# Side-chain substitutions in a nanobody modelled against HPr

The target was the phosphocarrier protein HPr from Actinomycetota.

Target sequence: MISKNMVVQAGVGLHARPAAEFSQIAAAAPCEVLVGRIGGAQVKANSPLRLLTLKIKQGEEITVSLNTDDNALAQSLFEKLSTALVDK

Starting nanobody, numbered sequentially along the chain: QVQLVESGGGLVQAGASLRLSCAASGSLAGSKNSFMGWYRQAPGKQRELVAAILSADGETNYADSVKGRFTISRDRAKNMVYLQMNSLKPEDTAVYYCNFNVFISGRSIDSWGQGTQVTVSS

Predicted structure:
Amino acid sequence: MISKNMVVQAGVGLHARPAAEFSQIAAAAPCEVLVGRIGGAQVKANSPLRLLTLKIKQGEEITVSLNTDDNALAQSLFEKLSTALVDK
Amino acid sequence: QVQLVESGGGLVQAGASLRLSCAASGSLAGSKNSFMGWYRQAPGKQRELVAAILSADGETNYADSVKGRFTISRDRAKNMVYLQMNSLKPEDTAVYYCNFNVFISGRSIDSWGQGTQVTVSS
């Protein structure tokens, strides 16, 4: 399990497009992806509706956890996932 | 790529009902992978989630303030999304926006409507 904290910079927070893109990247990943508030309970990130339950606003941090021991895979996934969290 | 037109807003008394409609058009408007929702923004406040629906299985999510009063639904054949708003309160006064998202093969579509005003008088 490899984890990283990320800031949700997108103006709508982890809703709408950010939630849709993040969850589709997570669903396509070769390992399970979990997301939660810092120090909080985590949900599976493979559906945008589960991300909505976290109620993450602009500027808040999340912990992203990957069920893998492969550091190269983890770095690649964190980079892809982070692209969903900024405005385009 | 996808255009959204909201309708059904208006001025009503507290306790009344309204039904908002959102017509989606464009080449990807009928996608089964679409994630749609209604958001609202009152003057001086941030835009907030009201309700969302995932087209693939019809699963929904609601803001706590509207649970039991509002119902989101989708007609995929007509590319329509509806928000049935019952037991309206003055606190529901806002501009309501429809949102459409699909993410296919690394490409993202994120469309917003122009908004429809809902005003609830006490």

All structures and binding effects described here were computed, not measured.

## CDR1 and the start of CDR3

The first mutant carried Ser31Phe in CDR1, and the prediction was that a binder given this substitution would bind the target better. Neither serine nor phenylalanine made a lasting contact with HPr, so the contacts did not explain the gain. Phe31 was carried forward.

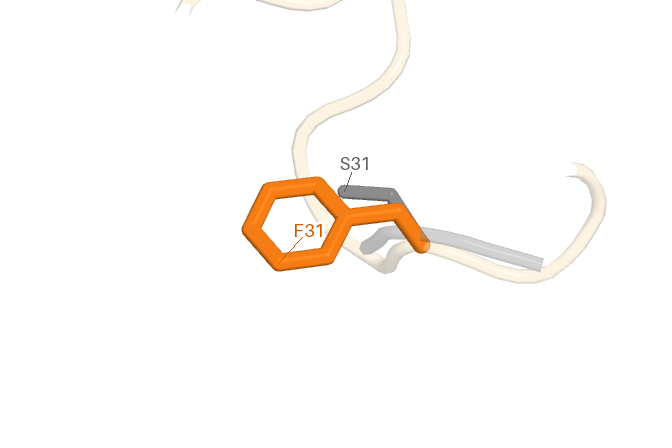
Ser31Phe, with no target residue near enough to draw; the close-ups show old side chains in gray, new ones in orange and target residues in blue. In every panel, a dashed line is a polar contact in that particular model; a bond that most other predictions lack is treated as absent in the text.

Relative to the best design so far, Asn101Gly in CDR3 was predicted to strongly disfavor complex formation. Asn101 had donated or accepted a hydrogen bond at the backbone of target Arg17 and had packed against Arg17 and Ala20. With glycine, no reliable complex emerged. Removing the side chain probably cost a polar anchor and may also have loosened the loop, so the asparagine stayed.

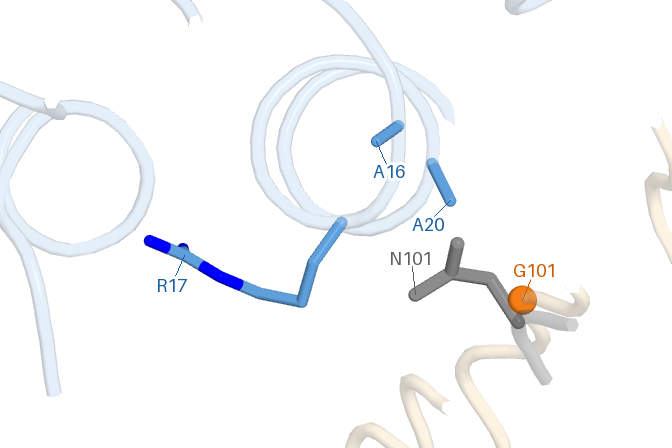
Asn101Gly with target Ala16, Arg17 and Ala20.

The Ala29Leu form of the binder was expected to grip the target far less tightly. Ala29, in CDR1, had no persistent contact with HPr, yet the leucine mutant could not be placed on the target with confidence. No lost contact accounted for this, although a larger side chain might have disturbed the loop's own packing.

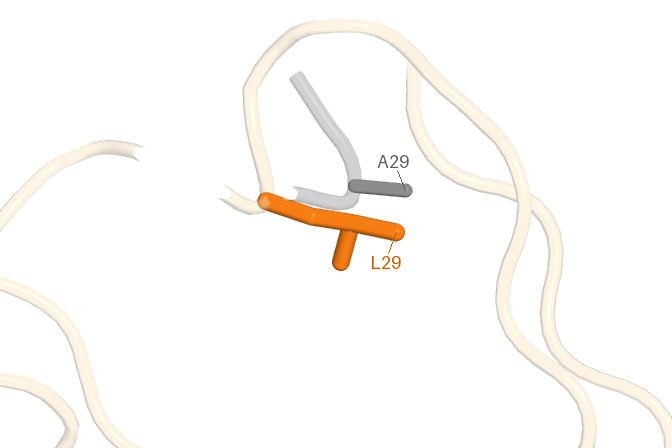
Ala29Leu laid onto the earlier design's pose, with no target residue within drawing range.

## CDR3 along the helix from target Arg17 to Gln24

Ser108Gln greatly weakened predicted binding. The binder's Ser108 had formed a hydrogen bond with target Glu21, whereas glutamine lay against target Arg17 instead. A new contact between framework Trp112 and target Val12 did not make up the difference. The longer side chain may simply have fitted poorly in the space beside Glu21.

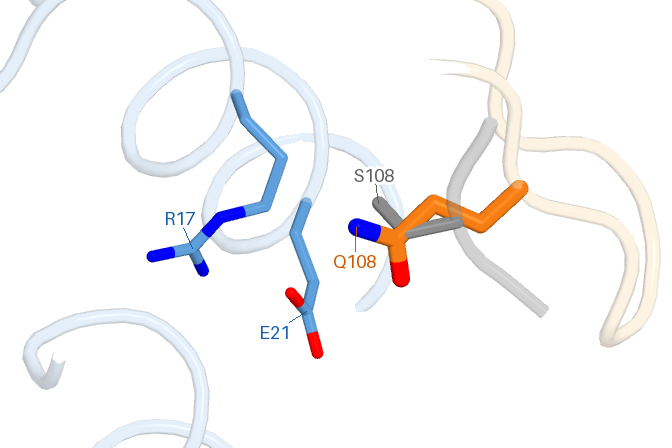
Ser108Gln with target Arg17 and Glu21.

Given Phe103Ile, the binder was modelled as likely to bind worse. Phe103 had rested on target Glu21, Gln24 and Ile25. Isoleucine kept the first two contacts but no longer reached Ile25, while the binder's Ser108 gained some packing against Glu21. A broad aromatic ring presumably covered this helical surface better than a shorter, branched side chain.

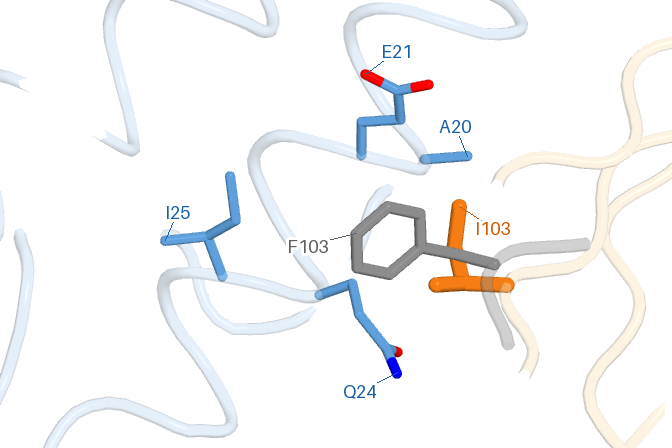
Phe103Ile with target Ala20, Glu21, Gln24 and Ile25.

Compared with the best design so far, which still had phenylalanine there, Phe103Leu seemed to disfavor the modelled complex sharply. Where the ring had touched target Glu21, Gln24 and Ile25, leucine left the whole binding arrangement uncertain. Both aliphatic replacements fell short, suggesting that the ring's size and flat shape mattered beyond its hydrophobicity. The contacts did not reveal why leucine fared worse than isoleucine.

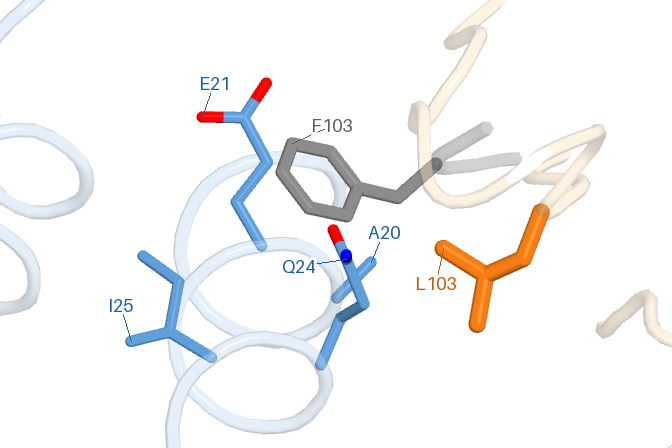
Phe103Leu with target Ala20, Glu21, Gln24 and Ile25.

## CDR1 and CDR2 around target Leu49

The Phe35Ile mutant was predicted to hold the target much less tightly. Phe35, in CDR1, had bridged two stretches of HPr, touching Ala16 and Ala20 on one side and Pro48, Leu49 and Leu52 on the other. Isoleucine yielded no dependable model of the complex. These target residues formed a nonpolar patch, which the smaller side chain probably could not span.

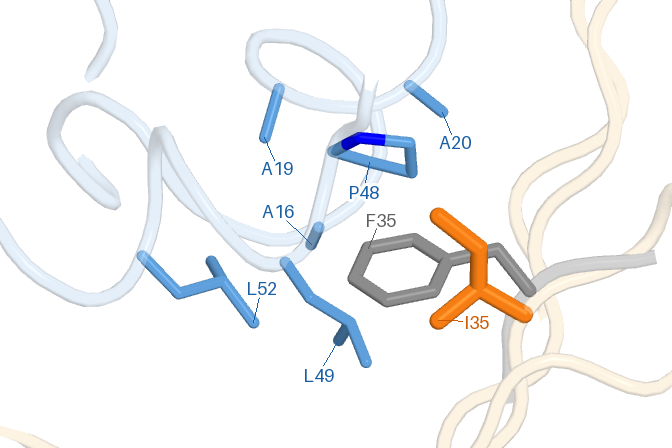
Phe35Ile with target Ala16, Ala19, Ala20, Pro48, Leu49 and Leu52.

Leu54Lys in CDR2 markedly weakened binding in the calculations. The binder's Leu54 had sat against target Leu49, and with lysine the binder found no well-defined position. Pressing a charged group against a hydrocarbon surface strips it of water without offering a partner, a plausible reason for leucine being preferred.

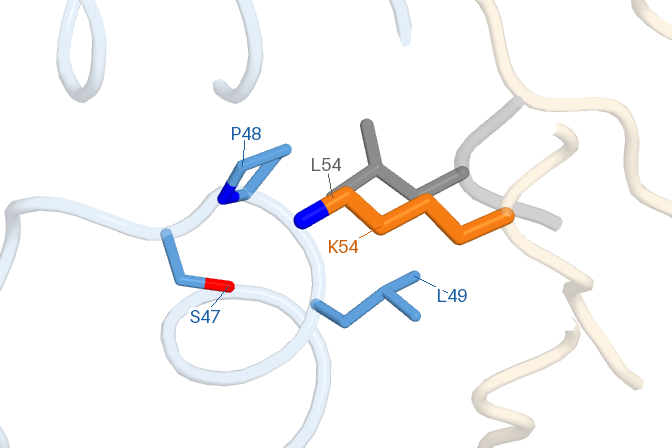
Leu54Lys with target Ser47, Pro48 and Leu49.

With Thr60Leu, also in CDR2, the binder was expected to bind far worse. Thr60 had only grazed target Leu49, and the leucine mutant gave no trustworthy complex. So faint a contact explained little. Threonine's branching close to the backbone suits extended strands, so its value may have lain in supporting the local structure.

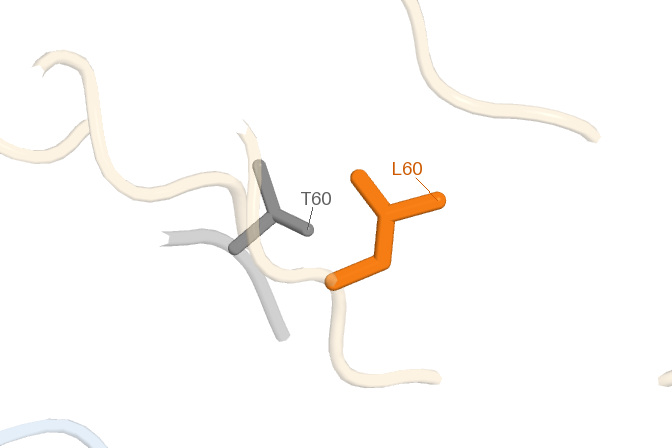
Thr60Leu, with no target residue close enough to be shown.

Against the same best design so far, Thr60Trp was computed to disfavor complex formation heavily. Threonine's marginal contact with target Leu49 again gave way to an unresolved binding arrangement. Two larger hydrophobic residues had now done poorly, suggesting that position 60 was not a place to add bulk, despite the nonpolar surface nearby.

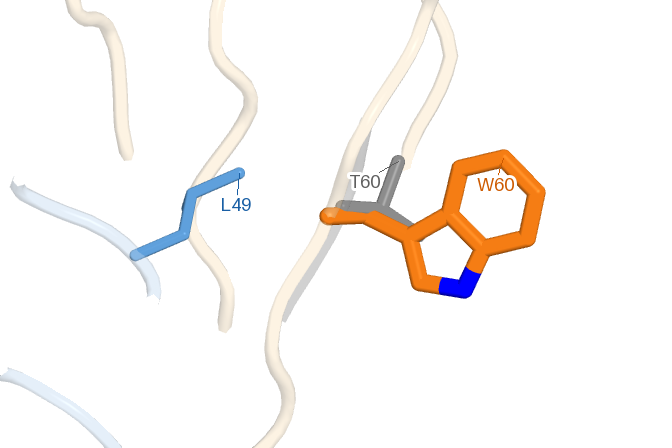
Thr60Trp with target Leu49.

## CDR3 beside target Glu21 and Gln24

The Ser108Val form was predicted to grip the target far more tightly. Valine gave up serine's hydrogen bond to target Glu21 and instead packed against Ala20 and Glu21. The surrounding CDR3 contacts shifted too. Phe103 gained target Ala20 and lost Glu21, Asn101 stopped packing on target Arg17, and the backbone of Arg107 formed a hydrogen bond with target Gln24.

An exposed hydrogen bond is often worth little, because water can satisfy both partners. Valine, compact where glutamine was long, probably seated the loop more snugly by covering the methyl group of Ala20 and the hydrocarbon part of Glu21. This mutant, carrying Phe31 and Val108, became the best design so far.

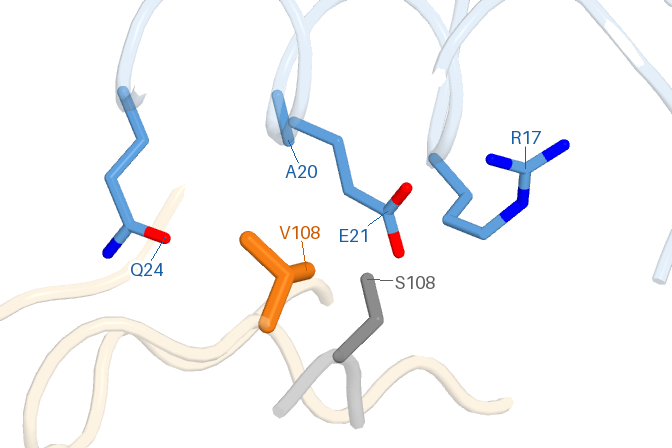
Ser108Val with target Arg17, Ala20, Glu21 and Gln24.

Next door, Arg107Val substantially weakened predicted binding. The backbone hydrogen bond from Arg107 to target Gln24 disappeared, and valine made no stable contact in its place. The binder's Asn101 also lost its bond to the backbone of target Arg17. Since valine has the same backbone groups as arginine, the substitution presumably acted by changing the shape or placement of the loop.

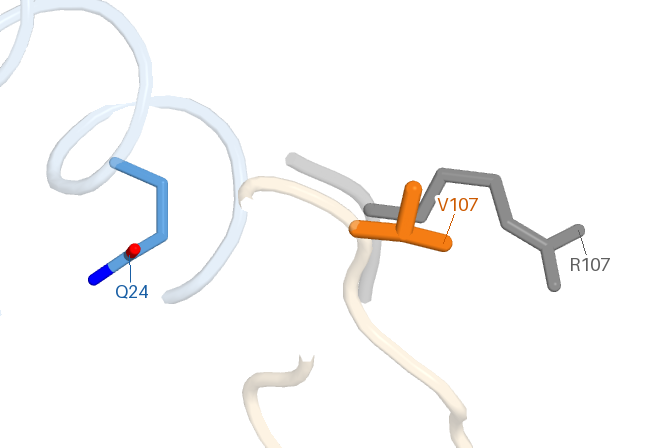
Arg107Val with target Gln24.

## CDR2 and CDR3 on either side of the nonpolar patch

If given Glu59Ile in CDR2, the binder would likely bind much worse, according to the model. Glutamate and isoleucine both packed against target Leu49, but the mutant lost the hydrogen bond between Arg107 in CDR3 and target Gln24. A hydrophobic residue next to a leucine might look like a natural match, yet it added no new partner and may have nudged the binder out of register.

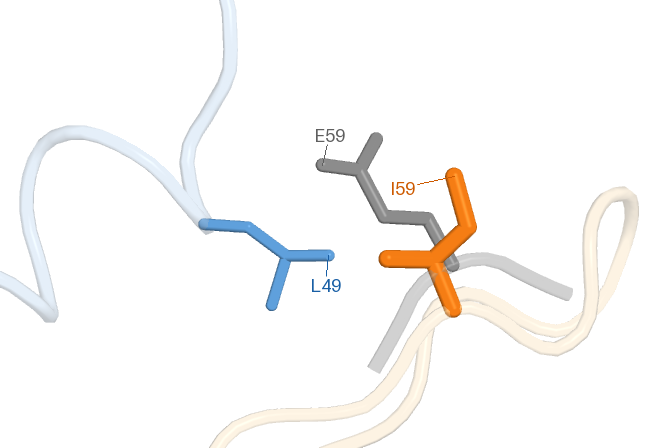
Glu59Ile with target Leu49.

Relative to the best design so far, Val108Asp seemed to strongly disfavor the predicted complex. Valine had covered target Ala20 and Glu21. In the mutant the binder adopted a different pose, with aspartate hydrogen-bonding to target His15 and the backbone of Ala16 and touching His15 and Leu52. Repulsion from Glu21 may have made the original site unsuitable. The new hydrogen bonds belonged to a poorer arrangement, and Val108 was retained.

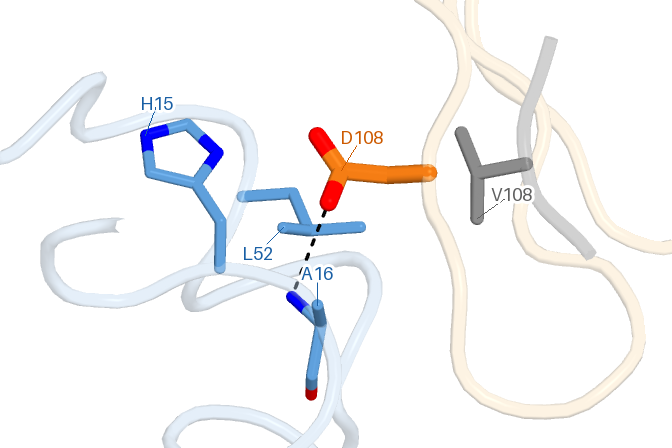
Val108Asp with target His15, Ala16 and Leu52, the old binder being laid onto the mutant's pose.

The Asn61Trp version of the binder was expected to have a much looser hold on the target. Asn61, in CDR2, had lain against target Leu52, whereas tryptophan left the complex poorly defined. Although an indole ring can pack well on leucine, there was probably too little room for one here.

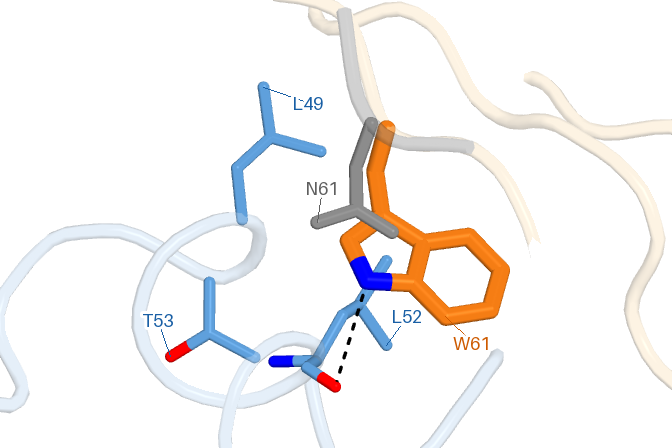
Asn61Trp with target Leu49, Leu52 and Thr53.

Glu59Tyr weakened computed binding by a wide margin. Tyrosine preserved the contact with target Leu49, and new hydrogen bonds joined binder Gln46 to target Gln58 and the backbone of binder Tyr62 to target Lys55. However, two CDR3 bonds were lost, from Asn101 to the backbone of target Arg17 and from Arg107 to target Gln24. Both substitutions at position 59 thus cost CDR3 bonds, hinting that this residue influenced how the entire binder sat.

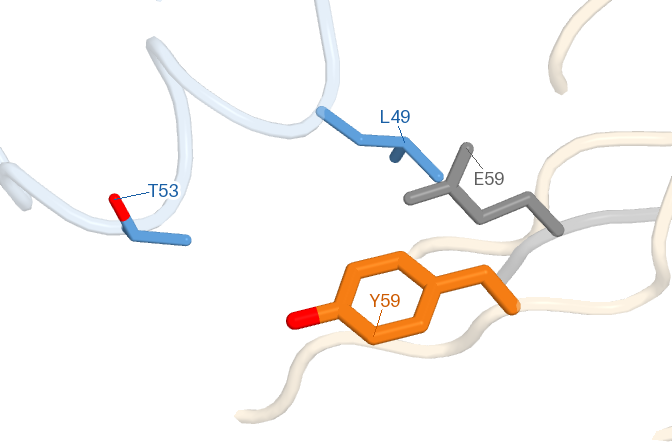
Glu59Tyr with target Leu49 and Thr53.

## The backbone of target Ala16 and Arg17

A binder given Phe35Tyr was predicted to bind far worse. Tyrosine kept phenylalanine's contacts with target Ala16, Ala20, Pro48, Leu49 and Leu52 and added a hydrogen bond to the backbone of Ala16. Meanwhile, the binder's Asn101 lost its bond to the backbone of target Arg17. Accommodating the hydroxyl may have displaced that anchor. Together with the isoleucine result, this pointed to a site closely fitted to phenylalanine.

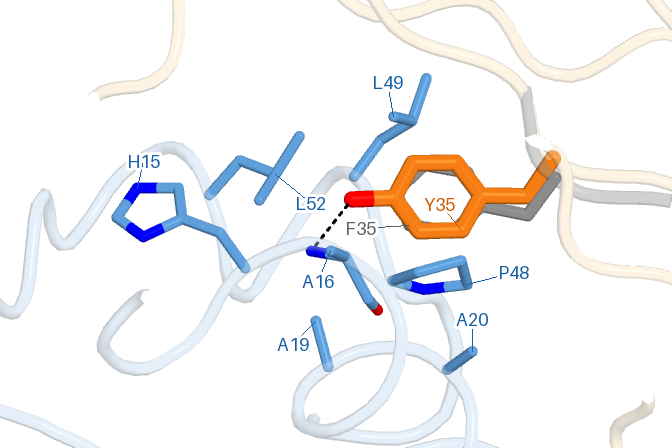
Phe35Tyr with target His15, Ala16, Ala19, Ala20, Pro48, Leu49 and Leu52.

Compared with the best design so far, Asn99Thr in CDR3 appeared to disfavor complex formation considerably in the model. Asn99 had just brushed target Ala16, and threonine made no consistent contact. That small change did not explain so large a loss, though asparagine may have helped organize the base of the loop.

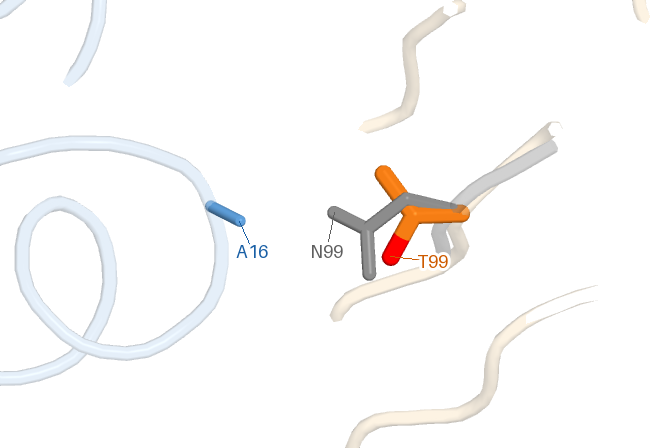
Asn99Thr with target Ala16.

The Asn101Asp form was computed to grip the target far less tightly. Asn101 had hydrogen-bonded to the backbone of target Arg17 and packed on Ala20. The mutant took up another pose, in which aspartate formed a salt bridge with target Lys55. Aspartate is about the size of asparagine but is charged and lacks its hydrogen-bond donor. As glycine had also done poorly, the site seemed to call for the neutral amide.

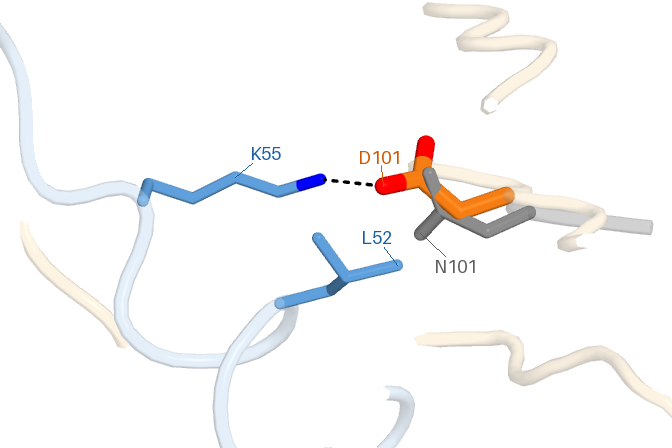
Asn101Asp with target Leu52 and Lys55, the old binder being superposed on the mutant's pose.

## The interface as a whole

The best design overall combined Ser31Phe and Ser108Val. It was predicted to bind far better than the starting nanobody, and its interface was modelled with confidence.

Final sequence: QVQLVESGGGLVQAGASLRLSCAASGSLAGFKNSFMGWYRQAPGKQRELVAAILSADGETNYADSVKGRFTISRDRAKNMVYLQMNSLKPEDTAVYYCNFNVFISGRVIDSWGQGTQVTVSS

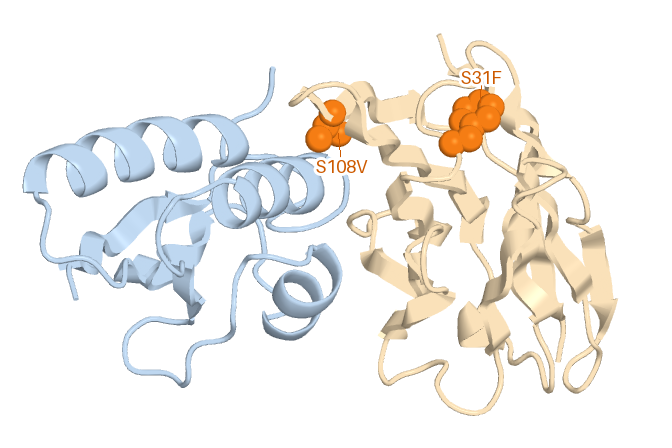
The whole final complex, with the target in pale blue, the binder in pale orange and the side chains that differ from the start as orange spheres.

The predictions favored a binder that covered the nonpolar patch of target Ala16, Ala20, Pro48, Leu49 and Leu52 with closely fitting side chains. On the binder, that meant phenylalanine at 35, flanked by Leu54, Glu59 and Asn61. Framework residues completed the modelled interface, although none was varied. Tyr39, Leu49 and Trp112 gathered around target His15 and Ala16, and Asp64 paired with target Lys55.

Along the helix from target Arg17 to Gln24, the predictions favored a neutral amide at binder position 101, an aromatic ring at 103, arginine at 107 and a compact hydrophobic residue at 108. They also preferred Phe31, Ala29, Thr60 and Asn99, for reasons that direct contacts left unclear.

They disfavored charge at 54, 101 or 108, extra bulk at 29, 60 or 61, aliphatic replacements for Phe35 or Phe103, a hydroxyl on the ring at 35, and isoleucine or tyrosine at 59. Every mutant that lost the CDR3 hydrogen bond to the backbone of target Arg17, or the one from Arg107 to target Gln24, was predicted to bind worse, even when it gained hydrogen bonds elsewhere.